User: The target is the bacterial crossover junction endodeoxyribonuclease RuvC: MTMFRRFMLILIYLMKSWSRPLNPMRILGIDPGLRVCGYGLIENSSGVLKVLEAGVITTNPKQTLQQRLDEIYRSLAELITESKPDVMILEKLYAHHRHPATAFLLGHARGVICLLCAQYKLGLVEYLPTRIKKAIVGNGHAGKLQIKNMIERLLNIKGGNYLFDVTDALALAVAHAYIAALDKRKR

The starting binder is a nanobody: EVQLLESGGGEVQPGGSLRLSCAASGFTFSSYYMSWYRQAPGKQREWVSYIRPDGVTEYAESVKGRFTISRDNAKNTLYLQMSSLRAEDTAVYYCAKNDKRGGRTLFGPGYAVWGQGTLVTVKP

Structure prediction before any mutation:
């Protein structure tokens, strides 16, 4: 009787601890680029964030545009198939690019990513840069190094060899985790 | 078998220069991100610099303008030219190869192969 009551209370407690989303949420942030495409995949288990995989896809500049885009597509498709993310996060394009040719190349990479979301039936969420920065450090105008340092601290990945392309991608995923949690609390 | 062998460490005066080398074998050197890290006594290993297969480089803020990373793909060798050395640069310096999975280069714990390190000491 006493052992059974304690076991039942533990089970009820565990069920209550899991009354929020029962499955961990896998969030894939992408920092698009033709030369280097950064990605960061995190798992959100009831507010505890963990890096599952983070890295870059680098294309060969001696290849054609279509070959380079195909490399990005195939590499991301492999990642999506292996890890099964729930949502993909991009930064919204800003209309005030000083270099139009760079903006076109970015658009090509983003188009590939959007196609992947459609084909794999992934949710796609976009945030303005200021919204991402505000979610991470509380300041919408924070610099890249400040964001990198905060992301490494928040995810407990200090001492890794993370590029800005990688920490920018992780920041997208972390920002989504925080923004989504805030939206739930306000409702 | 992947092997990374650092050399060129030693003792140097403040403001001096050293050139570190890392001889690589057991993999297609030209296809990988290569990095330098350092670890001062009692501190965690910290990133210093990386170089991409296409030659693009990045540096930690603390060494920018003083250190230059380079690679010679014909010799399978990674280099770190250090100048204007300071006492704070005293550390064991490590060469690192980042792992790949298909077309993805992986970052984070357990996704790099490390050399044995070479000691750099900056003394007054």
């Amino acid at each position: 009787m006493t052992m059974f009551r304690r076991f039942m209370l533990i089970l009820i407690y565990l069920m209550k601890s899991w009354s929020r989303p029962l499955n961990p949420m896998r969030i894939l942030g992408i920092d698009p680029g033709l030369r280097v495409c950064g990605y960061g995949l995190i798992e959100n288990s009831s507010g505890v964030l963990k890096v599952l995989e983070a890295g870059v896809i680098t294309t060969n500049p001696k290849q054609t545009l279509q070959q380079r885009l195909d490399e990005i597509y195939r590499s991301l498709a492999e990642l999506i198939t292996e890890s099964k993310p729930d949502v993909m996060i991009l930064e919204k394009l800003y209309a005030h690019h000083r270099h139009p040719a760079t903006a076109f190349l970015l658009g090509h990479a983003r188009g590939v990513i959007c196609l992947l979301c459609a084909q794999y039936k992934l949710g796609l969420v976009e945030y303005l840069p200021t919204r991402i920065k505000k979610a991470i450090v509380g300041n919408g105008h924070a610099g890249k190094l400040q964001i990198k340092n905060m992301i490494e601290r928040l995810l407990n990945i200090k001492g890794g060899n993370y590029l800005f392309d990688v920490t920018d991608a992780l920041a997208l995923a972390v920002a989504h985790a925080y923004i989504a949690a805030l939206d739930k609390r306000k409702r | 078998e992947v092997q990374l062998l650092e050399s060129g460490g030693g003792e140097v005066q403040p403001g001096g220069s050293l050139r570190l080398s890392c001889a690589a074998s057991g993999f297609t050197f030209s296809s990988y991100y290569m990095s330098w890290y350092r670890q001062a006594p009692g501190k965690q290993r910290e990133w210093v610099s990386y170089i991409r297969p296409d030659g693009v480089t990045e540096y930690a803020e603390s060494v920018k303008g003083r250190f230059t990373i380079s690679r010679d793909n014909a010799k399978n060798t990674l280099y770190l030219q250090m100048s204007s050395l300071r006492a704070e640069d005293t550390a064991v310096y490590y060469c690192a190869k980042n792992d790949k999975r298909g077309g993805r280069t992986l970052f984070g714990p357990g996704y790099a192969v490390w050399g044995q390190g070479t000691l750099v000491t900056v003394k007054p």

Where does it sit?

Reply: Its CDR3 loop lies along a target strand, pairing backbones with A54 and V56. On one side the target has an acidic patch of E53, E78 and E82, near Y39. On the other it offers N161, Y162, L163 and V166. Numbering runs sequentially along each chain, without an antibody scheme. All structures and binding changes here are computed predictions, not observations.

User: Binder Y33 rests on target V56, and binder Y111 grazes target L52. Can you tell me whether Y33K with Y111I improves or worsens binding?

Reply: It worsens predicted binding greatly, so the start remains the running best. Neither new residue keeps a steady contact. Binder Y50 leaves target L163, while binder P109 picks up target I157. The added charge or the smaller residue at 111 may be responsible, but this design cannot separate them.

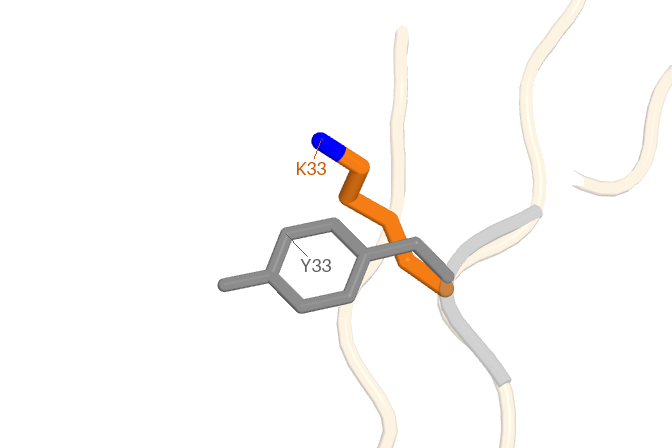
Y33K, with the old binder laid onto the new pose: old side chains are gray, new ones orange and target residues blue, though none is near enough to draw here. Throughout, dashed lines are the polar contacts of just the one model drawn; the text goes by what most predictions agree on, which may be fewer bonds.

User: Binder F107 hydrogen-bonds backbone to backbone with target A54 and nestles against G55, V56, N161, Y162, L163 and V166. Is F107V harmful or helpful to the complex?

Reply: Neither; it is predicted to be roughly neutral and is not kept. Valine loses target V56 and L163 but retains the backbone bond and the remaining packing, while binder T105 settles against V56. An aromatic ring seems dispensable here.

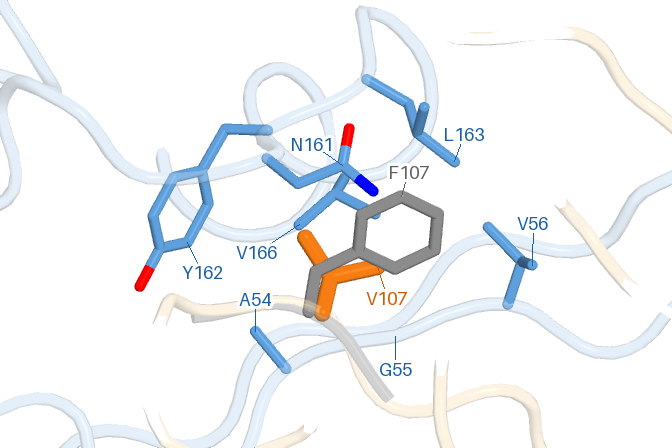
F107V among target A54, G55, V56, N161, Y162, L163 and V166.

User: Binder R104 forms salt bridges with target E53, E78 and E82, hydrogen-bonds to Y39, and lies against Y39 and L79. Does R104N, together with F107W at the position just discussed, hurt binding?

Reply: Yes, it hurts predicted binding badly, and both are dropped. The binder cannot be placed reliably, so there are no new contacts to read. Short, neutral asparagine probably cannot serve the acidic patch, and tryptophan may be too bulky.

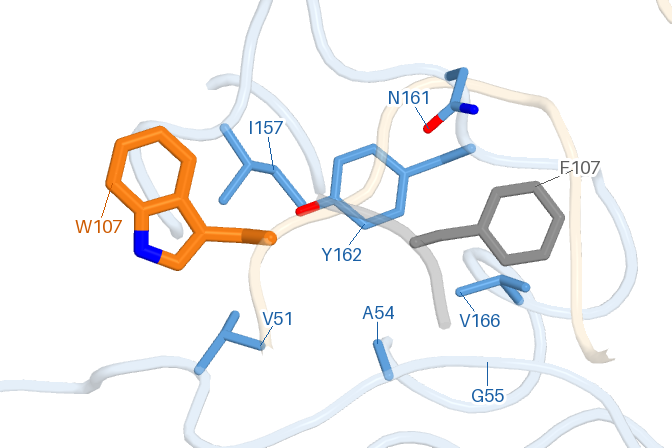
F107W laid onto the earlier design's pose, near target A54, I157, Y162 and V166.

User: Binder R52 in CDR2 sits near the like-charged target R35, and binder R104 spans the acidic patch. Do R52K and R104K improve or worsen binding?

Reply: They worsen it in the prediction and are discarded. Binder K52 gains packing with target L163 and a salt bridge to D165. Binder K104 keeps only the Y39 packing and the E78 bridge. That suggests charge alone is insufficient at 104, where arginine's broad, flat end can engage several partners at once, though R52K may contribute too.

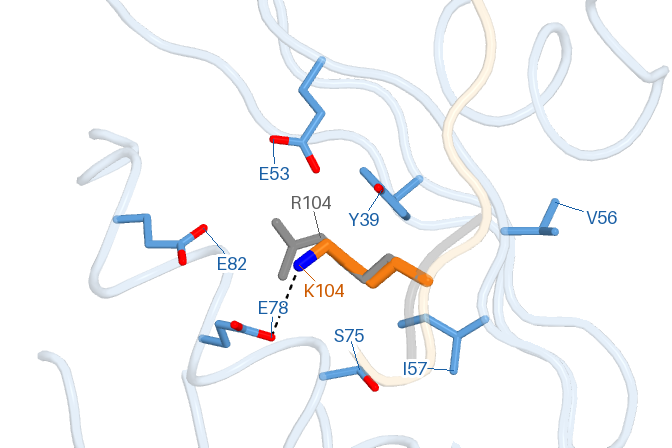
R104K with target Y39, E53, E78 and E82.

User: Binder Y33 touches target V56, R52 is near target R35, G102 brushes target E78, and L106 leans on target E53. Is combining Y33W, R52G, G102I and L106K harmful or helpful?

Reply: Very harmful, as modelled, and none is carried forward. No dependable pose emerges, so contacts cannot say which mutation is responsible.

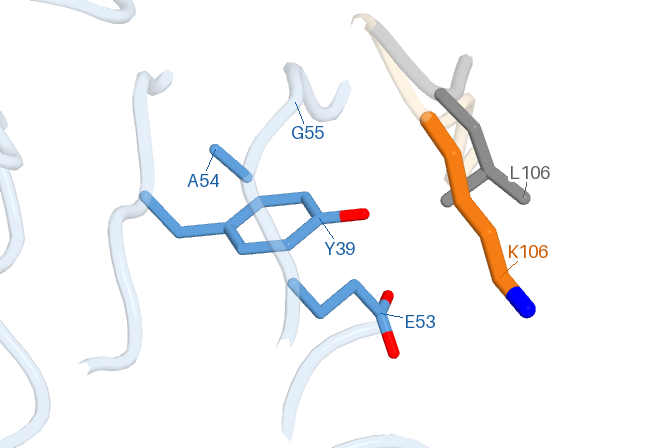
L106K beside target Y39, E53, A54 and G55.

User: Binder Y33 still rests on target V56, and binder N98 has no lasting target contact. Does Y33W with N98H hurt binding?

Reply: No, it is predicted to help, and this becomes the running best. Binder W33 covers target T58 as well as V56, and framework W47 gains target L163. H98 makes no steady contact. The larger ring plausibly adds useful packing, although H98 could act indirectly through loop shape.

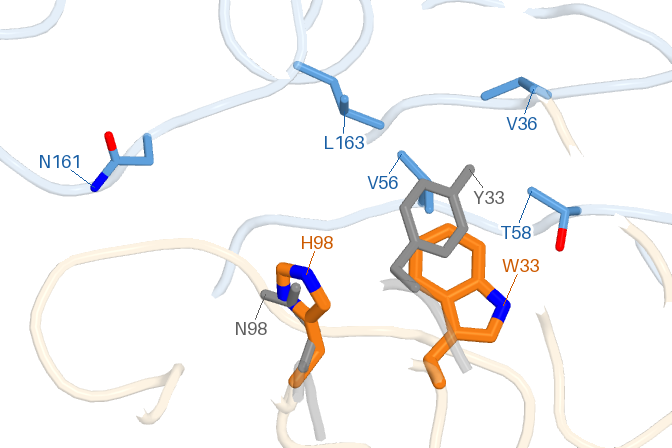
Y33W and N98H with target V36, V56, T58, N161 and L163.

User: Binder Y50 now only skims target V36 and T58, while R104 still bridges the target's glutamates. Do Y50G and R104D improve or worsen binding?

Reply: They worsen computed binding sharply and are not kept. The pose becomes uncertain. Aspartate would bring negative charge to an acidic patch, so repulsion is a likely cause, with the lost Y50 ring possibly adding to it.

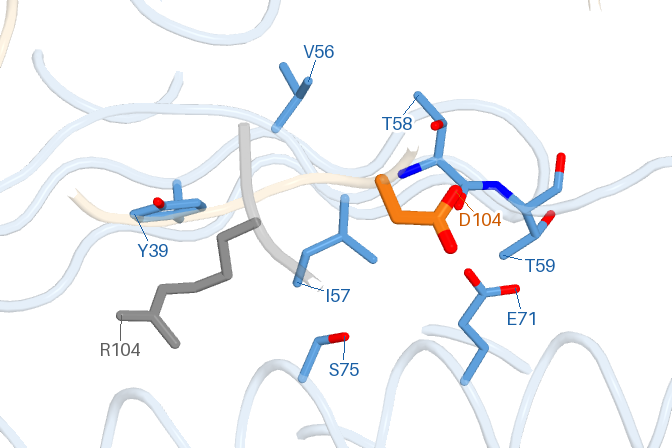
R104D laid onto the earlier design's pose, near target Y39, I57, E71 and S75.

User: Binder T105 pairs its backbone with that of target V56. Is T105Y harmful or helpful?

Reply: Neither; the prediction is about level, so the running best keeps threonine. The backbone bond survives, and binder R52 gains a hydrogen bond to the backbone of target R35. A main-chain contact probably leaves the side chain fairly free to vary.

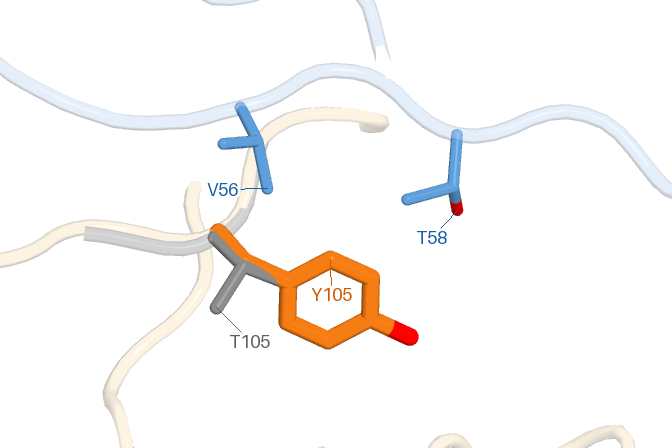
T105Y beside target V56 and T58.

User: Binder A112 in CDR3 has no steady contact with the target. Does A112V hurt binding?

Reply: No, it helps predicted binding and joins Y33W and N98H in the running best. V112 only grazes target N161, which hardly explains the gain. The branched side chain might steady the loop.

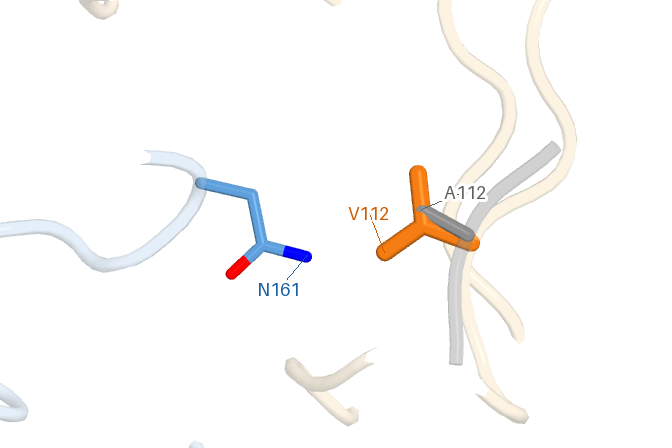
A112V near target N161.

User: Binder R101 forms a salt bridge with target E53, which L106 also touches. Binder G102 brushes target E78, and G108 brushes target N161 and Y162. Do R101Y, G102N, L106I and G108H improve or worsen binding?

Reply: They worsen it greatly in the model, and the running best stands. The pose shifts and the bridge from 101 disappears. I106 stays on target E53, N102 touches target E78 and hydrogen-bonds to E82, and H108 finds no steady partner. Binder Y37 and R52 lose hydrogen bonds to the target backbone. Despite some new contacts elsewhere, losing a positive charge and two flexible glycines may unseat the loop.

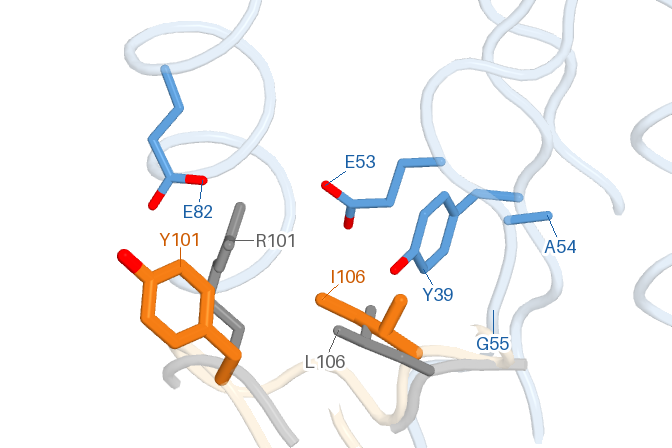
L106I and R101Y with target Y39, E53, A54, G55 and E82.

User: Binder T105 has its backbone bond to target V56, and G108 lightly meets target N161 and Y162. Is T105F with G108Q harmful or helpful?

Reply: Neither; it is computed as roughly neutral and is not adopted. F105 keeps the bond. Q108 lies against target E53 and hydrogen-bonds to Y162 and the A54 backbone. Binder E46, W47 and Y50 gain contacts, but W33 loses its packing and Y37 its bond to target N161. Gains and losses appear to cancel.

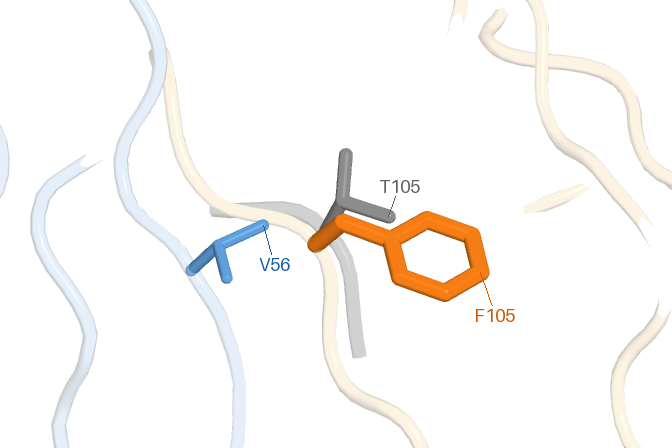
T105F beside target V56.

User: Starting from that same glycine near target N161 and Y162, does G108N alone hurt binding?

Reply: Yes, it is predicted to hurt, so glycine stays. N108 touches target E53 and hydrogen-bonds to the backbone of L52 and A54, while binder R52 loses its bond to target T59. The contacts do not clearly explain the result. Fitting this short polar side chain may cost more than its bonds return.

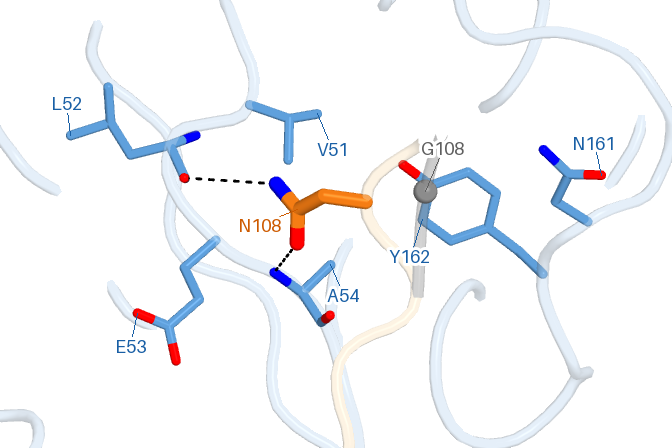
G108N with target L52, E53, A54, N161 and Y162.

User: Binder R104 holds the acidic patch, and F107 sits against target G55, V56, Y162, L163 and V166. Do R104D and F107L improve or worsen binding?

Reply: They worsen predicted binding severely and are dropped. Again no trustworthy pose results. Since valine is tolerated at 107, the charge reversal at 104 is the likelier cause.

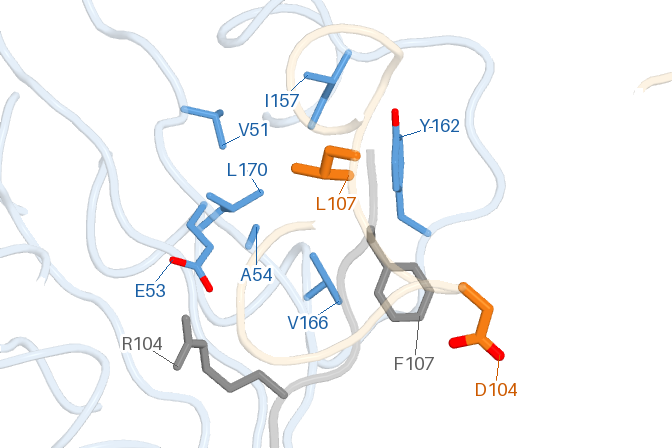
F107L and R104D with target E53, A54, I157, Y162 and V166.

User: Binder W33 covers target V56 and T58, and T105 pairs with the V56 backbone. Binder F29 and D99 have no steady target contacts. Is combining F29I, W33L, D99E and T105Y harmful or helpful?

Reply: Helpful, by prediction, and all four enter the running best. Y105 keeps the backbone bond and also packs against target V56, while I29, L33 and E99 make no steady contact. Tyrosine may take over covering V56 from W33. However, T105Y alone is neutral in an earlier design, so no single mutation can take the credit.

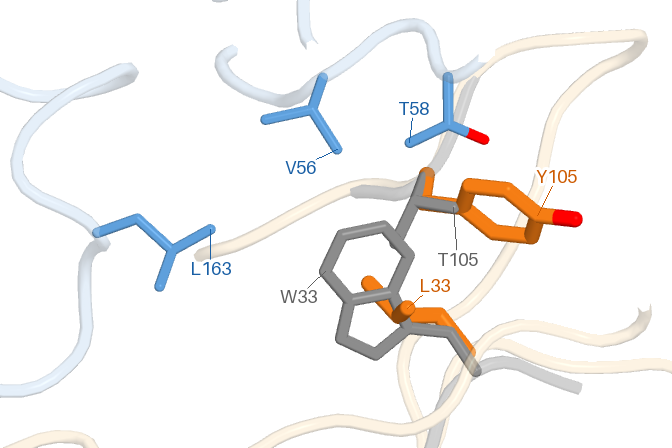
T105Y and W33L with target V56, T58 and L163.

User: Binder R101 bridges to target E53, G102 skims target E78, Y105 lies on target V56, and F107 sits between the strand and target Y162, L163 and V166. Do R101S, G102Y, Y105H and F107M hurt binding?

Reply: Yes, modelled binding suffers heavily, and the running best is unchanged. S101 loses the salt bridge, and Y102 presses on target E78. H105 keeps tyrosine's contacts, while M107 keeps its backbone bond but loses target G55 and V166. Both designs that replace R101 and G102 fare badly, which points to those positions without isolating either.

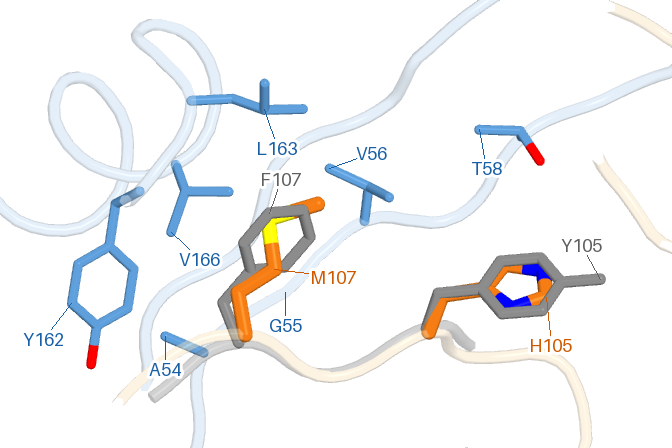
F107M and Y105H with target A54, G55, V56, Y162, L163 and V166.

User: Which design is best overall?

Reply: The one carrying F29I, Y33L, N98H, D99E, T105Y and A112V relative to the start. It is predicted to bind far better than the start, with a confidently modelled interface.

Its sequence is: EVQLLESGGGEVQPGGSLRLSCAASGFTISSYLMSWYRQAPGKQREWVSYIRPDGVTEYAESVKGRFTISRDNAKNTLYLQMSSLRAEDTAVYYCAKHEKRGGRYLFGPGYVVWGQGTLVTVKP

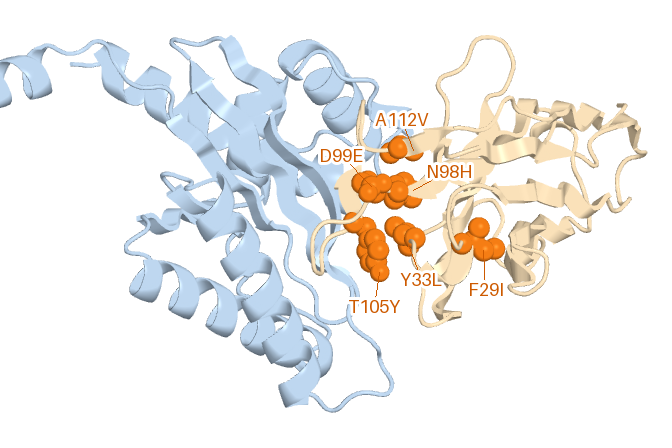
The whole final complex, with the target pale blue, the binder pale orange and side chains that differ from the start as orange spheres.

User: What does this target want from a binder?

Reply: The predictions favor a CDR3 whose backbone pairs with target V56 and A54 through positions 105 and 107. They favor arginine at 104 against the target's glutamates and Y39, probably supported by R101 against E53. Position 107 suits a hydrophobic side chain, with phenylalanine and valine about equal. Position 105 accepts threonine or an aromatic ring, and valine beats alanine at 112.

Around that core, the best design places framework Y37, R45 and W114 at target N161, and binder W47 and Y50 on target L163. Direct contact from position 33 appears optional.

The predictions disfavor asparagine at 108 and, judging from combined mutations, replacing R104, especially with aspartate or asparagine, or replacing R101 and G102 together. Extra hydrogen bonds alone do not reliably improve predicted binding.